Scientist: The target is a RelE/ParE family toxin from an Elusimicrobiota bacterium: MFKVIYYVSPRGENFVRDFILSLPEKVGSKVAEHIKYLSLTGPLAKPRYACYLGDKIFELRVSFAHYEPRVLYFFHARGIVLTHGFLKKTRAVPPEEIERAKRIKDGFQ

The starting binder is a nanobody, numbered sequentially along its chain: QVQLVESGGGLVQAGGSLRLSCAASGFKVEDTIMYWYRQAPGKEREWVAAIIPDEDSTEYADSVKGRFTISRDNAKNTVYLQMNSLKPEDTAVYYCYVNFGEDYWGQGTQVTVSA

Predicted complex (target, then binder):
């Protein structure tokens, strides 16, 4: 079992929580359901729900009601650290989102 | 391009040991989750073990826990499955697997455990 950790910035910002709250209520609930799924499955999450993006960064995939939320994460100390979320508007995850997750990972203890 | 090549299978008596190898190319084994699966005749392919890209955390199917050990050698870009205390029910084709945008499987290596 893998603990899920929501990254909190030095200024107290919880990007994933804020992302979920920014979504329509049902869409946000779906993201929360997928985060729970990820905590239960960890590395065994099925490819439809999780994908490796390179540089030790993974994406949690959600599709619901024409929204495609994505939450990026990495593994740390037998835990899963969720970095931030965004709505995917293109076929590929934008490189700047991967870079943001890498910066959080590289600064994370 | 991603490639996975398994080796080390063979015939072994019950109680014996084998070490399987999975040589990878096109990516670094240390950067992602690497898996072993197996498929016995007439059965569905089943997960056996995984090694995670942080502090070499490992996970095992209940049927092999305590007997099998997954590990990796980053310099050789190779993942291993050390199989001890082998049983006839461990007889299967063993596959190395990675999800790197798509599913990538090796061709498999046969392990046969005789009574």
């Amino acid at each position: 079992m893998f603990k899920v950790i929501y990254y909190v910035s030095p200024r107290g910002e919880n990007f994933v929580r804020d992302f979920i709250l920014s979504l329509p209520e049902k869409v946000g609930s779906k993201v929360a359901e997928h985060i729970k799924y990820l905590s239960l499955t960890g590395p065994l999450a099925k490819p439809r729900y999780a994908c490796y993006l390179g540089d030790k960064i993974f994406e949690l995939r959600v599709s619901f009601a024409h929204y495609e939320p994505r939450v990026l994460y990495f593994f740390h100390a037998r835990g899963i650290v969720l970095t931030h979320g965004f709505l995917k508007k293109t076929r590929a995850v934008p490189p700047e989102e991967i870079e943001r997750a890498k910066r959080i990972k590289d600064g994370f203890q | 391009q991603v490639q996975l090549v398994e080796s080390g299978g063979g015939l072994v008596q019950a109680g014996g040991s084998l070490r399987l190898s999975c040589a990878a190319s096109g990516f670094k084994v240390e950067d992602t989750i690497m898996y072993w699966y197996r498929q016995a005749p007439g059965k569905e392919r089943e997960w056996v073990a995984a090694i995670i890209p942080d502090e070499d955390s490992t996970e095992y199917a209940d049927s092999v826990k305590g007997r099998f050990t997954i590990s990796r050698d980053n310099a050789k870009n190779t993942v291993y499955l050390q199989m001890n205390s082998l049983k006839p029910e461990d007889t299967a084709v063993y596959y190395c697997y990675v999800n790197f945008g798509e599913d990538y499987w090796g061709q498999g290596t046969q392990v046969t455990v005789s009574a």

Where does it sit?

Colleague: Across strands bearing the target's Y52, F58 and F75 and loops bearing F2, P43, L44, P47, K56, A77 and R78. The site is largely hydrophobic, with some positive charge. Every structure and every gain or loss here is computed rather than measured.

Scientist: Does a design with the binder replacements T32K and P53W outperform the start?

Colleague: No, it is predicted to underperform badly. T32 in CDR1 meets the target's Y52, and P53 in CDR2 meets F58. Both larger side chains might crowd the site, but no reliable placement emerges.

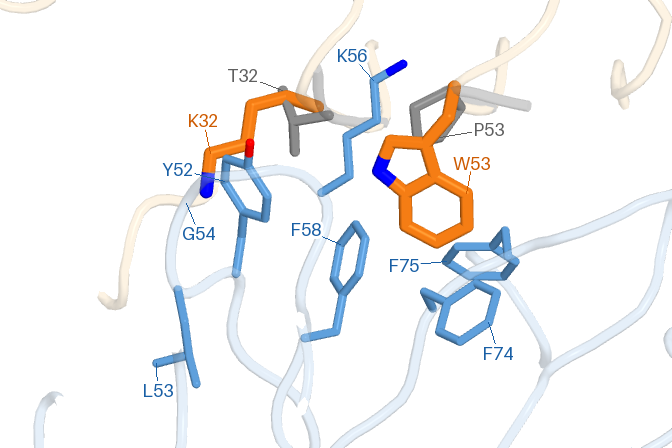
P53W and T32K overlaid on the earlier pose near target Y52 and F58, with old side chains gray, new ones orange and target residues blue. Here and below, any dashes link polar atoms that lie close in one sampled model; some don't hold up in repeat predictions, and the text doesn't count them.

Scientist: Would D31E with I33H, in CDR1, be expected to raise or lower binding?

Colleague: Lower it sharply, the prediction suggests. D31 touches the target's K56 and makes a backbone hydrogen bond to Y52, while I33 nestles against P43, F58 and F75. The new pose is uncertain, though polar histidine may suit that greasy patch poorly.

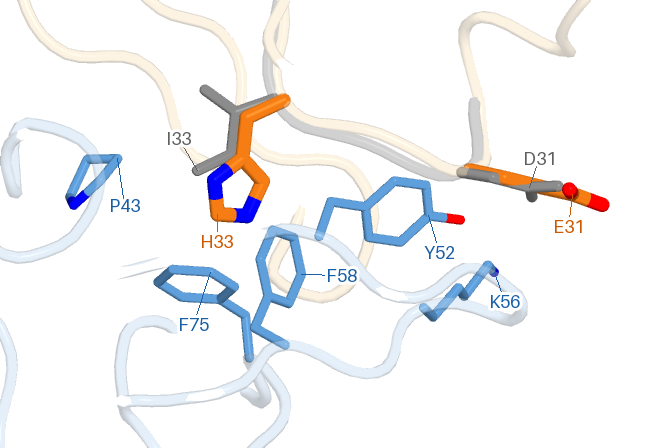
I33H and D31E overlaid on the earlier pose near target P43, K56, F58 and F75.

Scientist: Do D31H, T32I, E59D and N99M make the binder less effective?

Colleague: Yes, far less in the prediction. E59 in CDR2 touches the target's F2 and forms a salt bridge with R78, while N99 in CDR3 meets P47. Shorter aspartate might miss R78, but the pose is unresolved and any replacement could be responsible.

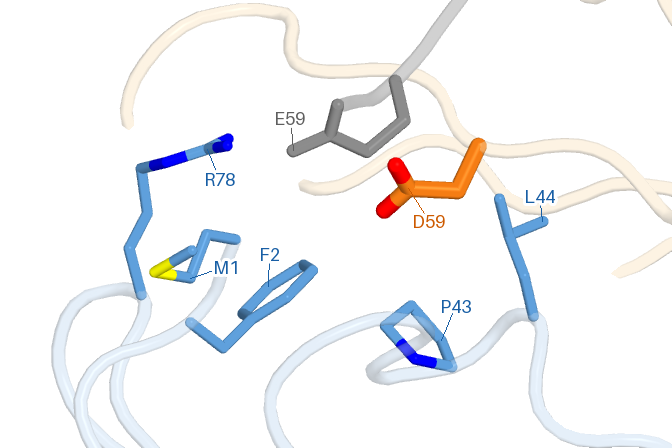
E59D beside target F2 and R78.

Scientist: Does T32W with D54K beat the running best?

Colleague: No, its modelled binding is much poorer, with no dependable pose. D54 in CDR2 touches the target's F75 and H76 and hydrogen-bonds to A77's backbone. Lysine reverses its charge near target K56, and tryptophan may crowd Y52.

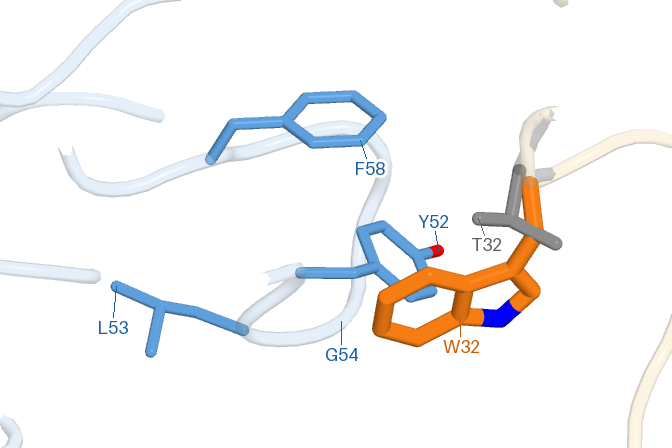
T32W overlaid on the earlier pose near target Y52 and F58.

Scientist: Which way would T32I, I52T, S57T and D103S move predicted binding?

Colleague: Down, most likely. The binder's I52 rests against target F2, P43 and F75, where threonine would offer less hydrophobic surface. S57 and D103 only graze R78 and P47, respectively. The new arrangement is too uncertain to single out a cause.

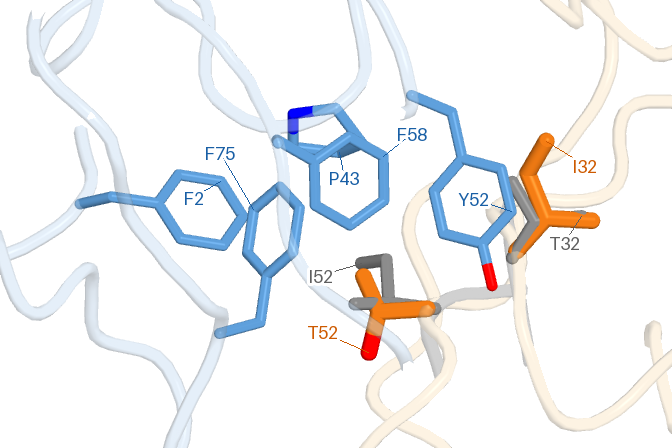
I52T and T32I near target F2, P43, Y52 and F75.

Scientist: Do I52L, D54L, E55V and N99I weaken the binder in the model?

Colleague: Yes, greatly, by prediction, and its placement becomes doubtful. E55 has no lasting target contact to lose. The others all alter contact residues, and leucine at 54 cannot form side-chain hydrogen bonds.

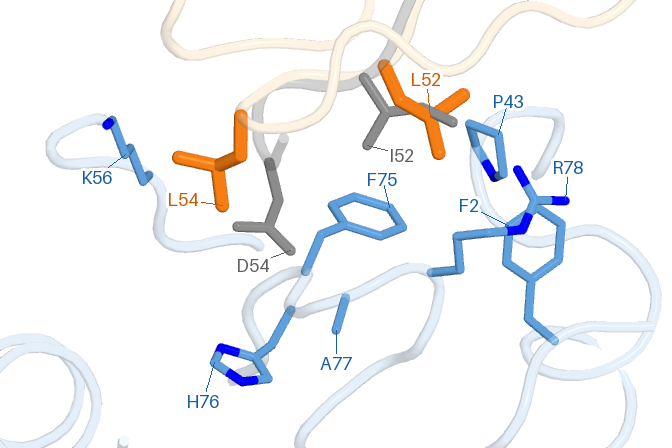
D54L and I52L near target F2, P43, F75 and A77.

Scientist: Does D54Y with F100Y outperform the running best?

Colleague: No, it is expected to fall far short. F100 in CDR3 lies against the target's Y52. Tyrosine adds a hydroxyl there and trades charge for bulk at 54, but without a trustworthy pose their effects remain unclear.

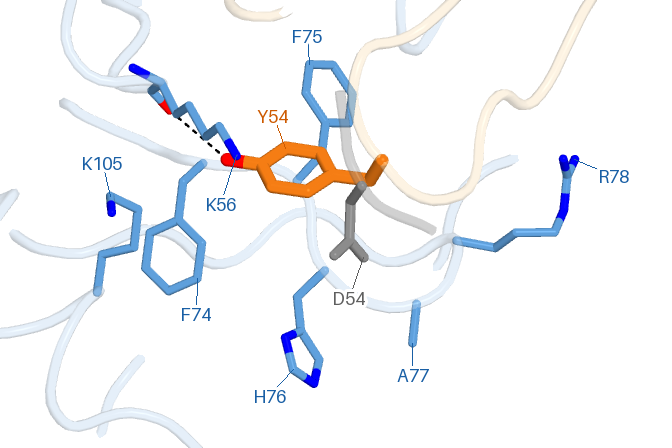
D54Y near target K56, F75, H76 and A77.

Scientist: Is D54G alone predicted to raise or lower binding?

Colleague: Lower it steeply, as computed, with no settled pose. Glycine removes the side chain beside target F75, H76 and A77 and may loosen CDR2. This suggests aspartate itself contributes, beyond simply being small.

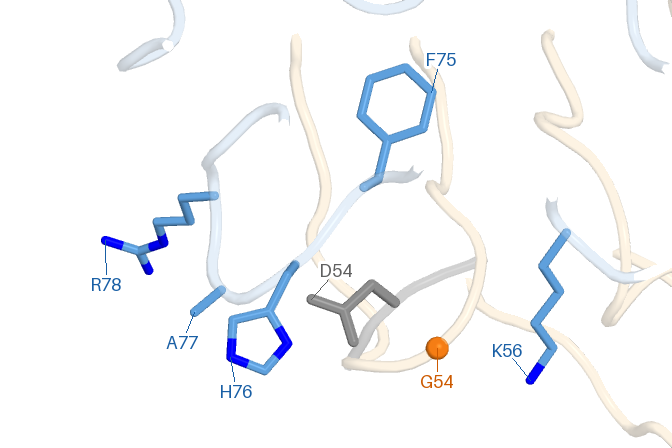
D54G beside target F75, H76 and A77.

Scientist: Does D31T render the binder less effective?

Colleague: Yes, much less in the model. Threonine could in principle keep the backbone bond to target Y52, so aspartate's shape and charge beside K56 may be what matters. The uncertain pose cannot confirm that.

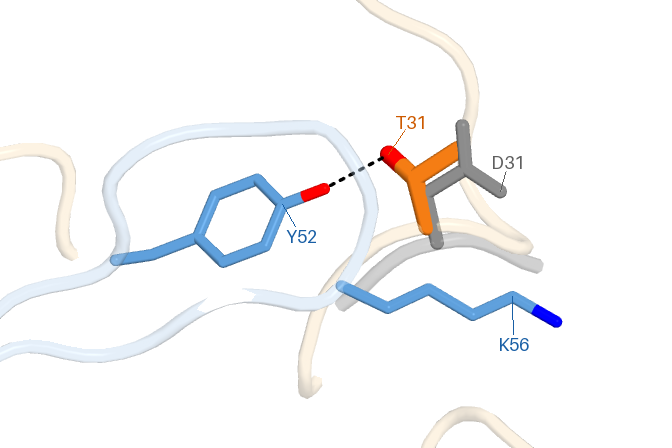
D31T beside target Y52 and K56.

Scientist: Does T32M with S57D improve on the running best?

Colleague: No, it is predicted to do far worse and cannot be placed reliably. An acid near target R78 looks attractive, but methionine is much longer than the threonine beside Y52. Their effects cannot be separated.

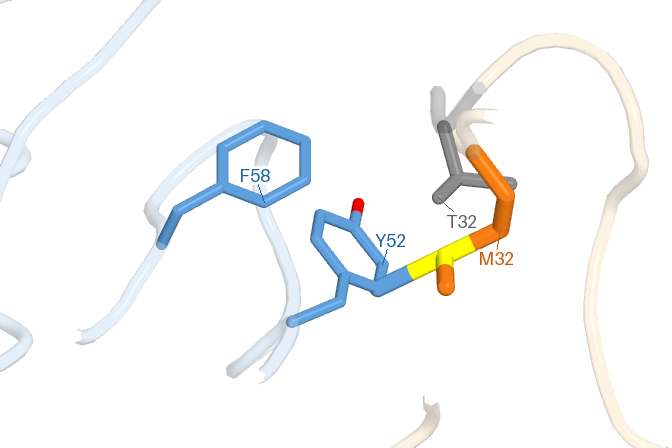
T32M near target Y52 and F58.

Scientist: Would D31I with I52L be expected to strengthen or weaken binding?

Colleague: Weaken it, most likely. The design removes the charge beside target K56 and shifts the side-chain branching against F2, P43 and F75. Its geometry is unresolved, though the loss agrees with the other replacements of D31.

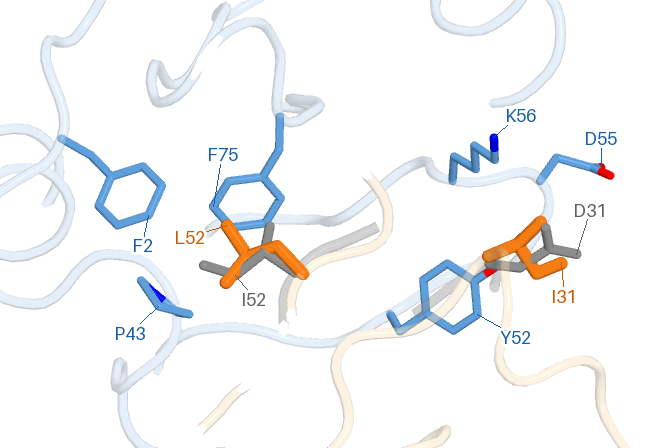
I52L and D31I overlaid on the earlier pose near target F2, P43, K56 and F75.

Scientist: Do S57Q and N99M make the binder less effective?

Colleague: Yes, far less as computed, again without a clear pose. Glutamine lengthens the side chain near target R78, and methionine removes an amide beside P47. The start remains the running best.

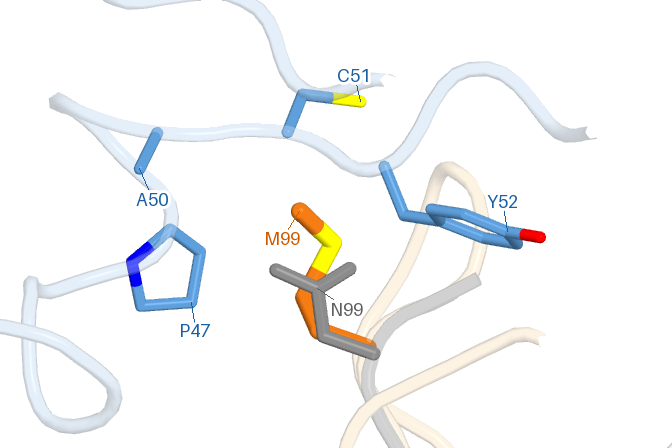
N99M near target P47, A50, C51 and Y52.

Scientist: Does F100M outperform it?

Colleague: Yes, by a large predicted margin, and it becomes the running best. Flexible methionine meets target Y52 just as the ring does. The binder loses D54's bond to A77 and N99's contact with P47, so the contacts do not explain the gain.

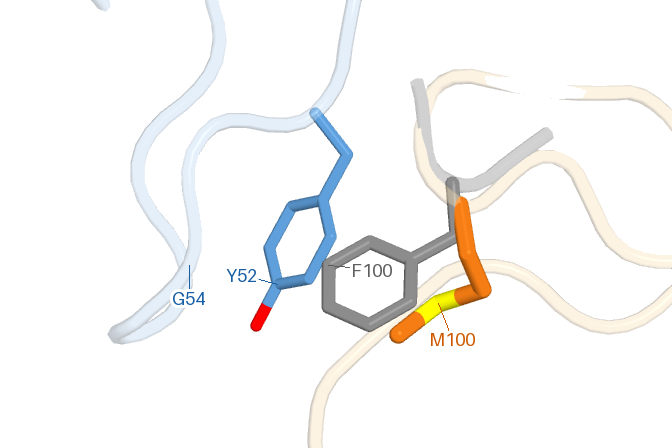
F100M beside target Y52 and G54.

Scientist: From there, would I52L, S57F, M100N and D103E be expected to raise or lower binding?

Colleague: Lower it substantially, according to the prediction. L52 keeps isoleucine's partners, F57 adds target A77 to R78, N100 still meets Y52, and E103 settles against P47. The binder's P53 gains K56, and D54's backbone partner switches from R78 to A77. Polar asparagine may suit Y52 poorly, but nothing isolates it.

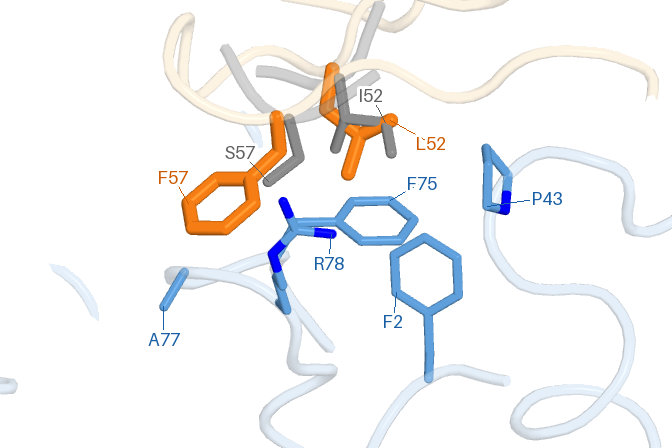
I52L and S57F near target F2, P43, F75, A77 and R78.

Scientist: Do G101R and D103E, in CDR3, make the running best less effective?

Colleague: No, more effective in the prediction, so both carry forward alongside M100. Glancing contacts become firmer ones, R101 with target C51 and E103 with P47, and N99 regains P47. Longer reach plausibly helps, though neither replacement earns the credit alone.

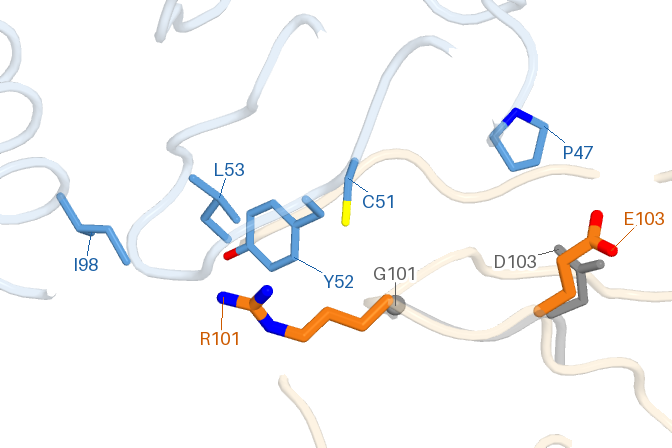
G101R and D103E near target P47 and C51.

Scientist: Does a design with K28T, E55S, S57I and M100F outperform that one?

Colleague: Yes, it is predicted to bind better and becomes the running best. Positions 28 and 55 have no stable target contact either way. I57 adds target A77 to R78, and the restored F100 spans Y52, L53 and G54. The binder's P53 gains F75, while D54 leaves F75 and H76 for a salt bridge with K56. D31 loses its bond to Y52. The gain belongs to the combination, so it does not show that phenylalanine beats methionine.

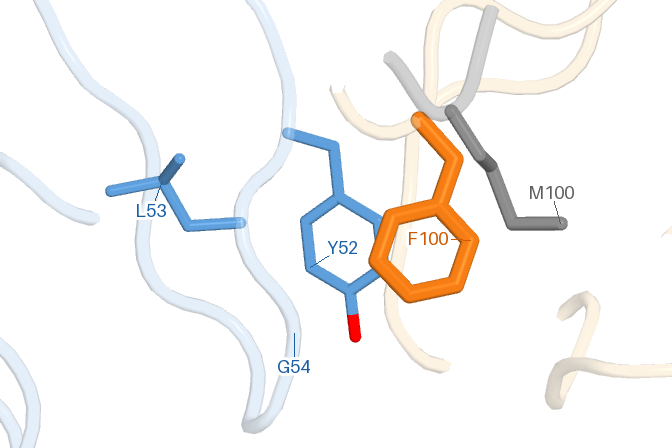
M100F beside target Y52, L53 and G54.

Scientist: Is Y35R, in CDR1, predicted to raise or lower binding?

Colleague: Lower it heavily, as modelled. Arginine keeps tyrosine's hydrogen bond to the target's P43 backbone and its contact with L44, but no longer lies snugly against P43. That suggests the ring matters, and a charge may suit this hydrophobic spot poorly.

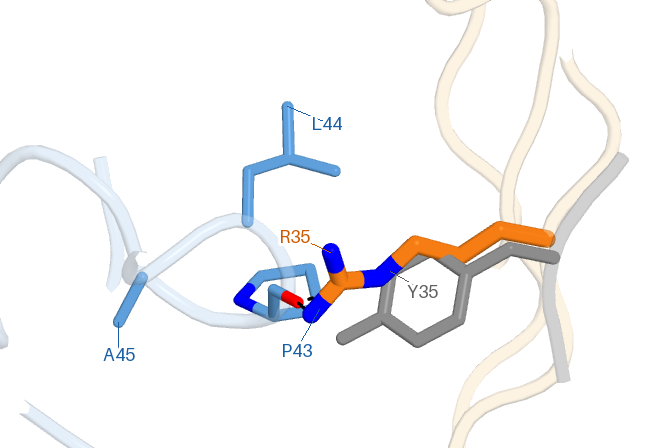
Y35R beside target P43 and L44.

Scientist: Which design is best overall?

Colleague: The one differing from the start by K28T, E55S, S57I, G101R and D103E. It has a confidently modelled interface and far better predicted binding than the start: QVQLVESGGGLVQAGGSLRLSCAASGFTVEDTIMYWYRQAPGKEREWVAAIIPDSDITEYADSVKGRFTISRDNAKNTVYLQMNSLKPEDTAVYYCYVNFREEYWGQGTQVTVSA

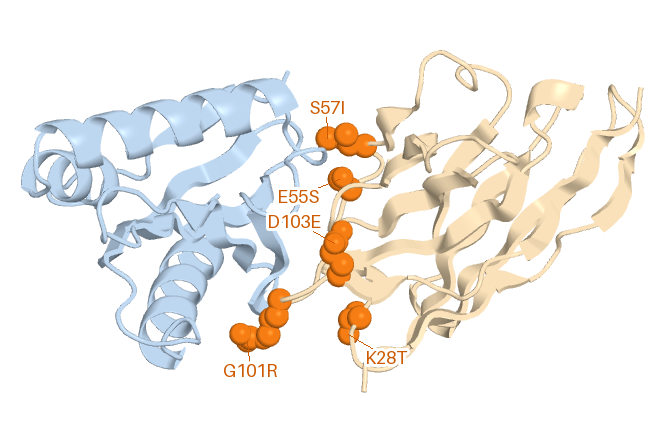
The final complex, with the target pale blue, the binder pale orange and side chains that differ from the start as orange spheres.

Scientist: So what does this target want from a binder?

Colleague: The predictions favor a hydrophobic core, with binder I33, Y35, framework W47, I52 and P53 covering target F2, P43, L44, F58 and F75. Around it, they favor aspartates at 31 and 54 beside K56, and E59 with nonpolar I57 beside R78.

In CDR3, they favor methionine or phenylalanine at 100 against target Y52, and the longer R101 and E103 together, with E103 meeting P47. In the final model, N99 and R101 form backbone-to-backbone hydrogen bonds with Y52, N99 also bonds to A50's backbone, and R101 bonds to L53 and R61.

The clearest things to avoid are replacing D31 or D54 and putting arginine at 35. Replacements at 32, 33, 52, 53, 59 and 99 also fare poorly, but only in combinations, so those warnings are less certain.